How can a binder grip a surface where oily side chains lie among charges of both signs? This site on V-type ATP synthase subunit F, from the Patescibacteria group, mixes phenylalanines and isoleucines with lysines and glutamates across helix, strand and loop.

Target: MAEYKIAIIGPEKVVSGFRALDVKPFFVETGGDALEILKTIKKNLATNKEEGEQFAVVLIIERILQEIDPDELAKVSSGALPAVVALPGIEGSSGAGVAKLKALAERAIGSDILG

Starting nanobody: EVQLVESGGGLVQPGGSLRLSCAASGFTSGPTLYAWFRQAPGKEREFVAESWRGAPIDYGASVVGRFTMSRDDSKNTVYLQMNSLRAEDTAVYYCAAIGTTEGGDDDEYWGQGTLVTVSS

Structure prediction before any mutation:
Amino acid sequence: MAEYKIAIIGPEKVVSGFRALDVKPFFVETGGDALEILKTIKKNLATNKEEGEQFAVVLIIERILQEIDPDELAKVSSGALPAVVALPGIEGSSGAGVAKLKALAERAIGSDILG
Amino acid sequence: EVQLVESGGGLVQPGGSLRLSCAASGFTSGPTLYAWFRQAPGKEREFVAESWRGAPIDYGASVVGRFTMSRDDSKNTVYLQMNSLRAEDTAVYYCAAIGTTEGGDDDEYWGQGTLVTVSS
């Protein structure tokens, strides 16, 4: 049975700590590397596999996201999944950061469910 | 023109070791995701291990602690070191990858498999 997970993409120093929140980290330094990961996540979802990890929500550090060509980003963000959510490039995440992460993930999943 | 070619399968006694290799070609950049799967006769395909570029490697519960996956992106090659082999590890082992080809779109590819037989 496939289980949907949350991914976070960004520099190791920023994203490594999210491992404790059951969020899979992808360590990248550039938008190009991030885009390759996003394309693969999108493709993996499209194959409808029952094995391996599938990511419904992808959190990405804003500075990295800004390096991605808007047309390429639109392709990987099309449709219902994955939901790509930018996070501020705030180092030193705290308990407040955890709550913000959860709130952002909930909003991204239900972007059209307000009210 | 994309090819994934597994090698290293064979006959081995219980408790023994084998190292599988999978060489990938035809991608414009190296695959982002490699995975190993296996299928024993009469059974469903089983996840063995996967490696996303830039992320920790994940293993199936039946092989964790005994199998070690590694990748060499400079050679577009992935390896599976299988230790402490048991009869239930007998299967055809498949390499799979997702990556970009000349068309610019990502796609999923599978090798033809390599047979591993664990028997005394």

Nothing here is measured in a lab: all structures and outcomes are computed predictions. Each step makes replacements in the template, the best nanobody so far. Numbering runs sequentially along each chain, without an antibody scheme.

## Step 1: G54->V/D58->R

Problem: In the binder's CDR2, G54 makes a backbone-to-backbone hydrogen bond with target F27, while D58 forms a salt bridge with target K24 near target E53. What do valine and arginine do here?

Solution: The variant ranks far worse, with no dependable placement on the target. Crowding at 54 or repulsion from target K24 could be responsible.

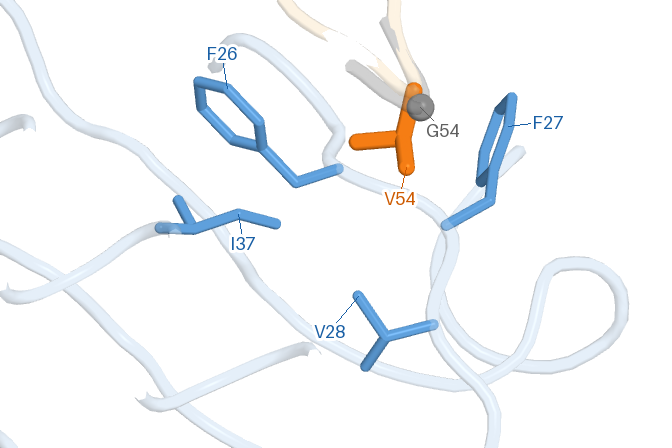
G54->V overlaid on the template's pose near target F26, F27, V28 and I37, with the old side chain gray, the new orange and the target blue. In every panel, a dashed line is a polar contact in that particular model; the text follows the consensus of the predictions, so the two can differ.

## Step 2: G54->D

Problem: Can binder G54, bonded to target F27, take an aspartate as the only replacement?

Solution: The predicted effect is strongly negative, and the pose is uncertain. Pairing with the target strand probably needs glycine's small size or backbone freedom.

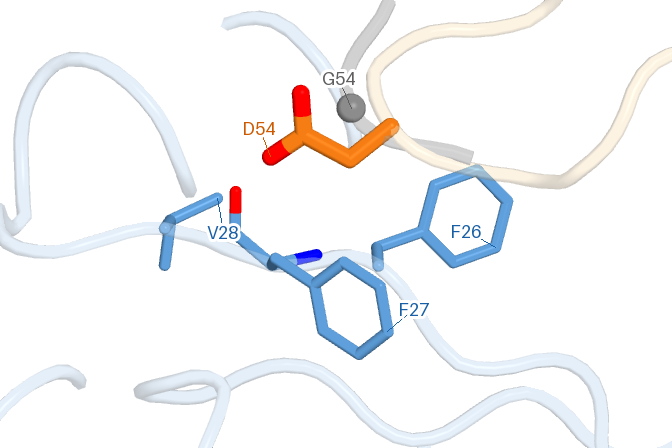
G54->D overlaid on the template's pose near target F26, F27 and V28.

## Step 3: D58->N

Problem: Binder D58 attracts target K24 but shares a charge with target E53. How does a neutral lookalike fare?

Solution: It ranks worse and has no reliable pose. The attraction may be worth more than the repulsion costs.

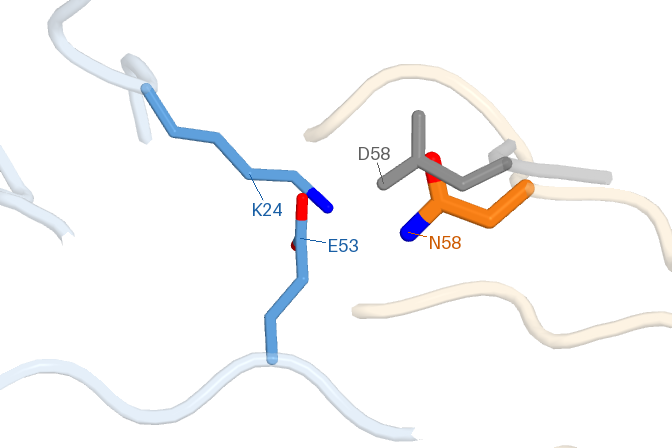
D58->N beside target K24 and E53.

## Step 4: G99->D

Problem: G99, in the binder's CDR3, has no lasting target contact. Does an aspartate matter there?

Solution: A weaker binder is expected, with uncertain docking. Contacts offer no explanation, though the loop's shape may depend on glycine.

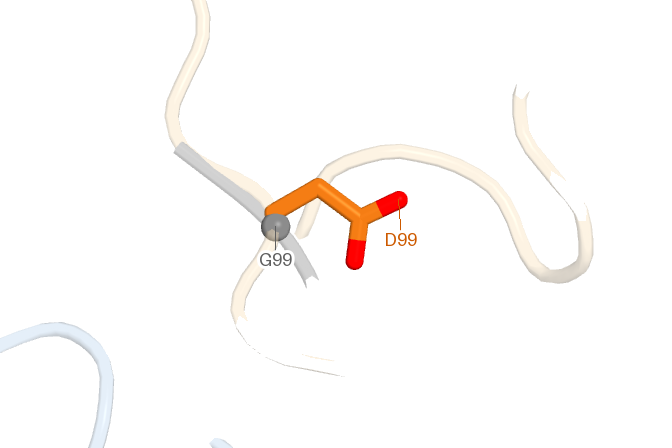
G99->D, with no target residue close enough to draw.

## Step 5: T32->P/D58->G

Problem: T32, in the binder's CDR1, rests against target I37 and T40 and hydrogen-bonds to the latter, while binder D58 pairs with target K24. What follows from proline and glycine?

Solution: The pair is computed to be highly unfavorable, leaving the pose unresolved. Both polar interactions become impossible, but their shares of the loss are unknown.

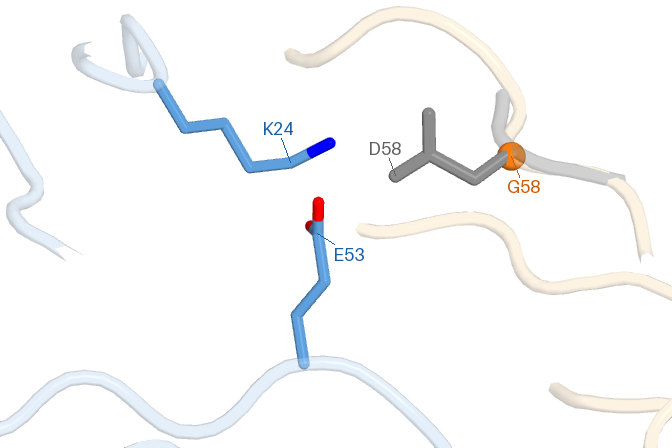
D58->G overlaid on the template's pose near target K24 and E53.

## Step 6: T32->V/E50->N

Problem: Valine has the shape of binder T32 without the hydroxyl that bonds to target T40. Asparagine removes the charge of binder E50, in CDR2 near target E53. How does this trade work out?

Solution: The variant ranks better and becomes the template. Binder V32 lies against target E36, I37 and T40, while binder N50 only grazes target E53. Nonpolar packing or reduced repulsion may help, and the two cannot be separated.

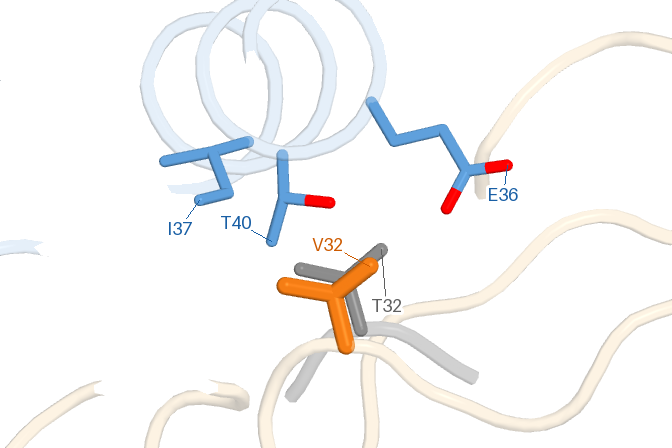
T32->V beside target E36, I37 and T40.

## Step 7: D58->N/D106->E

Problem: Binder D58 pairs with target K24, and D106 in CDR3 hydrogen-bonds to target T40 and K43. What if the first is neutralized and the second lengthened?

Solution: A much weaker binder is expected, and no trustworthy pose emerges. D58->N is already unfavorable alone, so the glutamate's role is unclear.

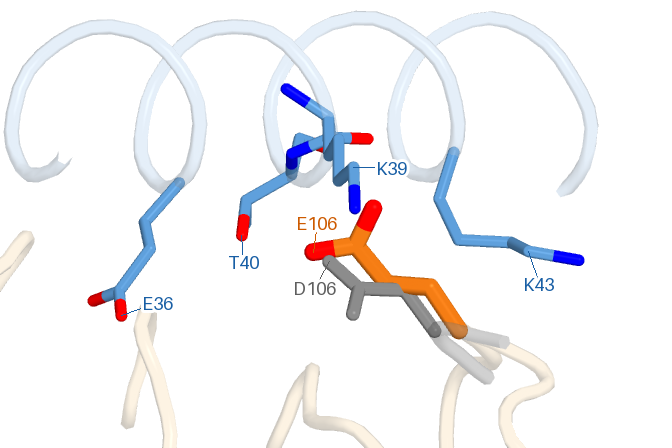
D106->E overlaid on the template's pose near target E36, K39, T40 and K43.

## Step 8: V32->F/D107->T

Problem: Binder V32 touches target E36, I37 and T40, and D107 in CDR3 forms a salt bridge with target K43. How do an aromatic ring and a neutral threonine fare?

Solution: The predicted effect is strongly negative, with the placement in doubt. The ring may crowd the helix, and threonine cannot keep the salt bridge.

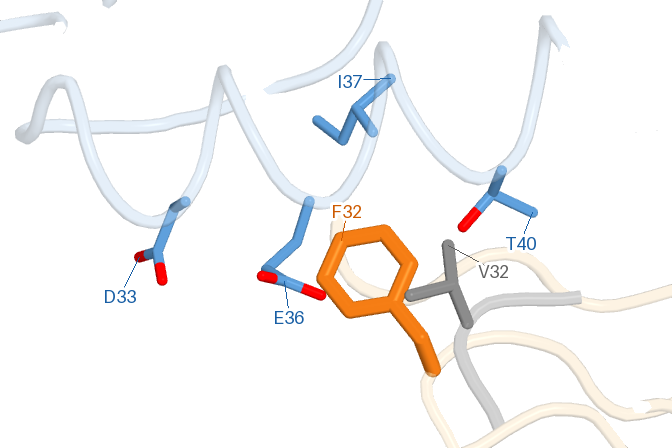
V32->F beside target D33, E36, I37 and T40.

## Step 9: D58->N

Problem: Binder D58 still sits between target K24 and E53. What does asparagine alone do now that the template carries V32 and N50?

Solution: It ranks far worse, without a settled pose. This again suggests that the charge matters, and it could account for step 7.

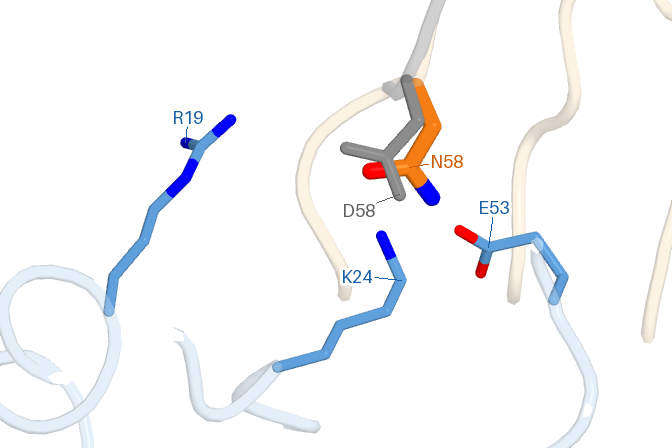
D58->N overlaid on the template's pose near target R19, K24 and E53.

## Step 10: D58->N/D107->E

Problem: Binder D58 and D107 pair with target K24 and K43, respectively. What happens when one loses its charge and the other gains reach?

Solution: The combination is computed to be very unfavorable, and docking is unreliable. D58->N alone does similar harm, so little is learned about glutamate.

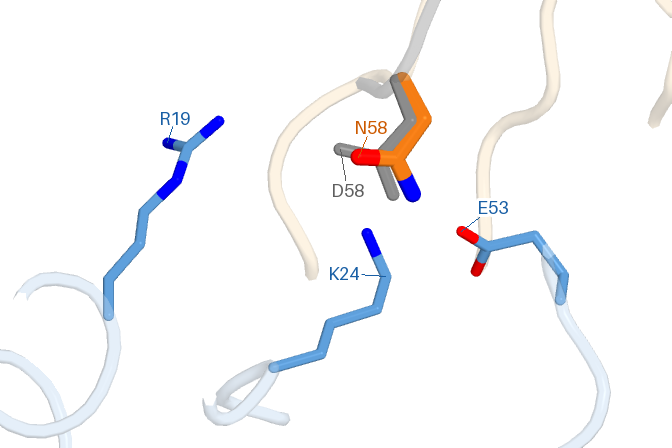
D58->N overlaid on the template's pose near target R19, K24 and E53.

## Step 11: I98->N

Problem: I98, in the binder's CDR3, leans on target T40, K43 and N44. How does a polar amide compare?

Solution: This is expected to be a much stronger binder, and it becomes the template. Binder N98 still touches target T40 and hydrogen-bonds to target K49. New hydrogen bonds also join binder S29 to target E36 and the binder's G104 backbone to target K39, although binder D106 loses its bond to target K43. Asparagine probably suits these polar surroundings and lets the loop settle differently.

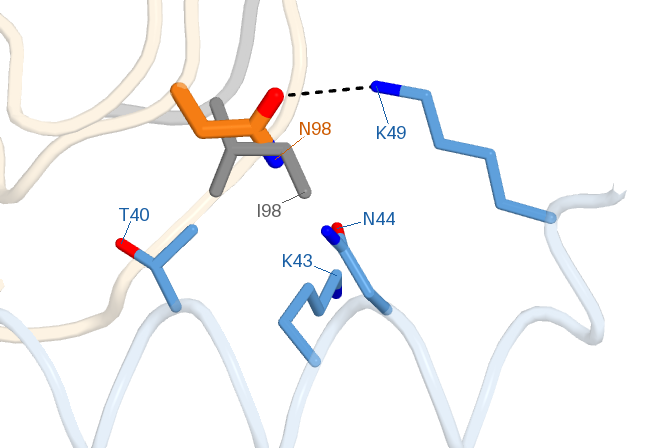
I98->N beside target T40, K43, N44 and K49.

## Step 12: N50->E/A55->G

Problem: In CDR2, binder N50 grazes target E53 and binder A55 rests on target F26. What comes of restoring the acid and removing a methyl group?

Solution: The predicted effect is positive, making this the template. Binder E50 meets target G52 and hydrogen-bonds to the backbone of target E53, despite their like charges. Binder G55 only brushes the strand, while binder P56 now contacts target F26 and loses its bond to target K24. Glycine may let the loop reseat, but neither replacement is tested alone. The return of E50 cautions against crediting step 6 to charge removal.

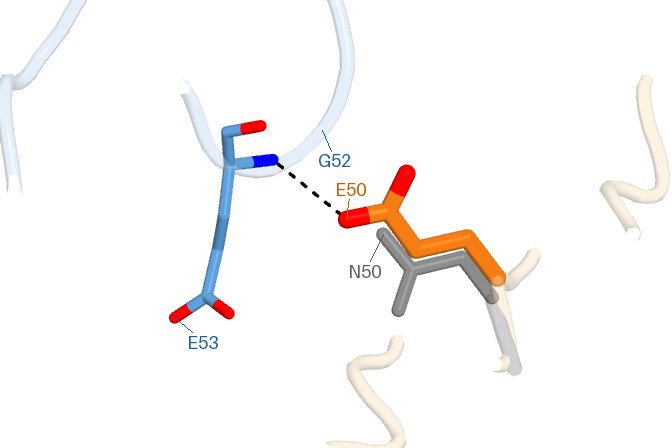
N50->E beside target G52 and E53.

## Step 13: N98->I

Problem: In this template, binder N98 contacts only target T40. What does a return to isoleucine bring?

Solution: The variant ranks worse. Binder I98 regains target K43 and N44, but binder G104 loses its bond to target K39 and binder L33 leaves target T40. Asparagine's value may lie in how it positions the surrounding loops.

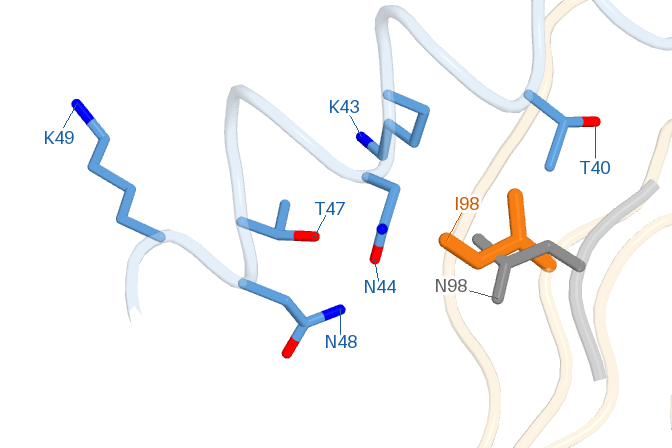
N98->I beside target T40, K43, N44 and K49.

## Step 14: N98->I/G103->L

Problem: Binder N98 touches target T40, while G103 in CDR3 has no regular partner. What do two hydrophobic side chains do?

Solution: A weaker binder is expected. Binder L103 finds no lasting contact, and binder I98 again meets target T40, K43 and N44. The bond from binder G104 to target K39 disappears as in step 13, so isoleucine may be explanation enough.

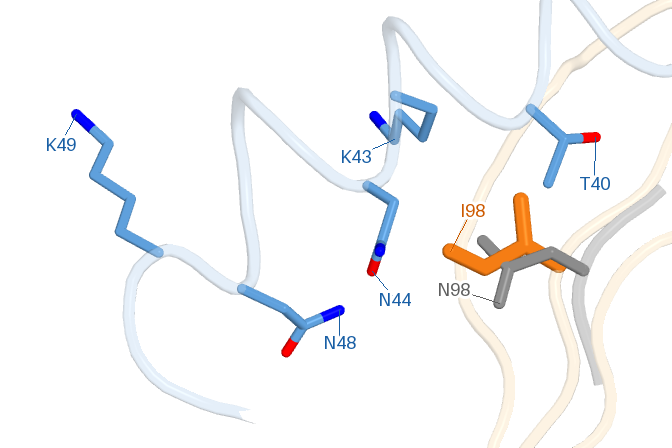
N98->I beside target T40, K43, N44 and K49.

## Step 15: D107->F

Problem: Binder D107 pairs with target K43. Could a ring along the lysine's carbon chain serve instead?

Solution: The replacement is computed to be unfavorable. Binder F107 hardly reaches target K43, and binder G104 and D106 lose hydrogen bonds to target K39 and T40. The salt bridge likely anchors this stretch of CDR3, and a new one between binder E50 and target K49 does not compensate.

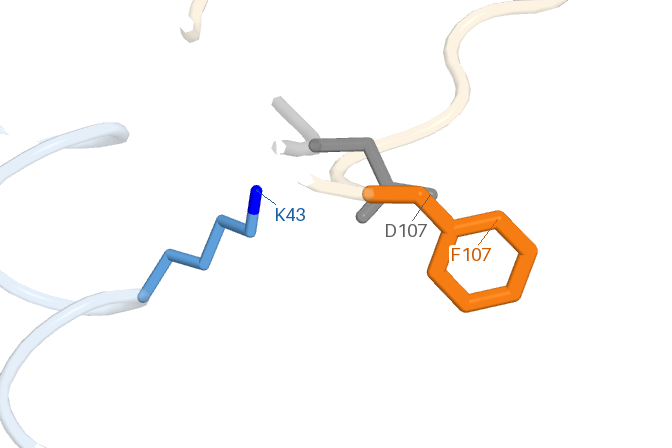
D107->F beside target K43.

## Step 16: G54->L/P56->L

Problem: Binder G54 bonds to the backbone of target F27, and binder P56 lies against target F26. How do leucines fare beside these aromatics?

Solution: They rank far worse, and the pose cannot be trusted. This fits a need for glycine at 54, though losing proline may contribute.

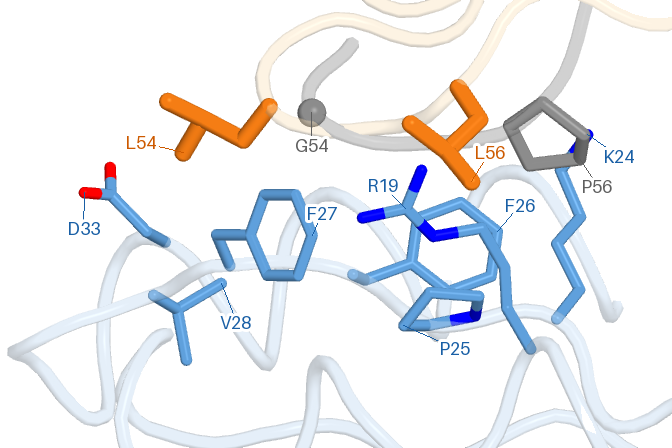
G54->L/P56->L near target K24, P25, F26, F27 and V28.

## Step 17: V32->Y/P56->T

Problem: Binder V32 sits against target E36, I37 and T40, and binder P56 against target F26. What do tyrosine and threonine offer?

Solution: The predicted effect is strongly negative, with no clear docking. As in step 8, a ring at 32 may be too bulky, but the accompanying replacement prevents a firm conclusion.

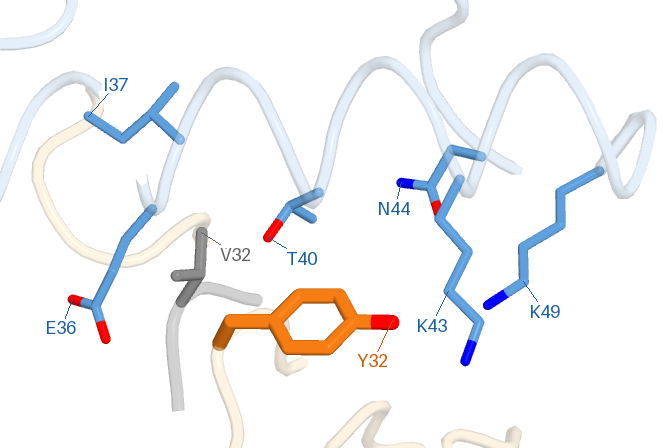
V32->Y near target E36, I37, T40 and K43.

## What the target wants

The best design comes from step 12 and carries T32->V/A55->G/I98->N. It ranks far better than the start, with a confidently predicted interface.

Final nanobody: EVQLVESGGGLVQPGGSLRLSCAASGFTSGPVLYAWFRQAPGKEREFVAESWRGGPIDYGASVVGRFTMSRDDSKNTVYLQMNSLRAEDTAVYYCAANGTTEGGDDDEYWGQGTLVTVSS

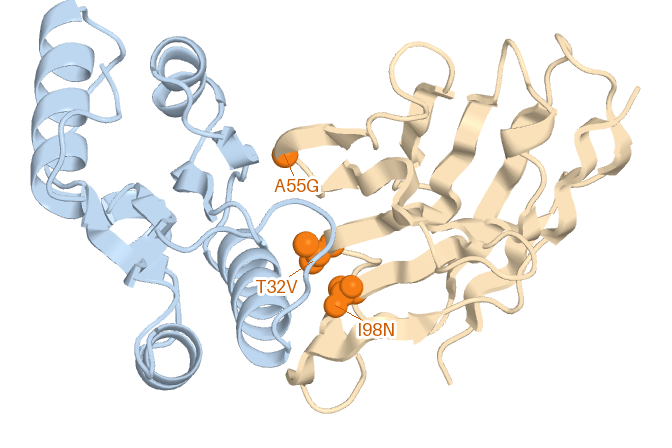
The final complex, with the target pale blue, the binder pale orange and side chains that differ from the start as orange spheres.

Along the target's strand, the predictions favor binder G54 for backbone pairing with target F27, and P56 against target F26. Binder W52, never replaced, spans target F26, T40, I41 and F55. Against the helix, they favor a compact side chain such as valine at binder position 32 and polar asparagine at 98.

Acidic binder residues meet the target's lysines: D106 lies against K39, D107 pairs with K43, and E108 with K49. The predictions also favor keeping binder D58, although its salt bridge to target K24 is absent from the final model. Binder E50 is tolerated near target E53, so a nearby like charge need not be removed.

They argue against side chains at binder position 54, loss of the acids at 58 or 107, aspartate at 99, isoleucine at 98 and, less certainly, aromatic rings at 32.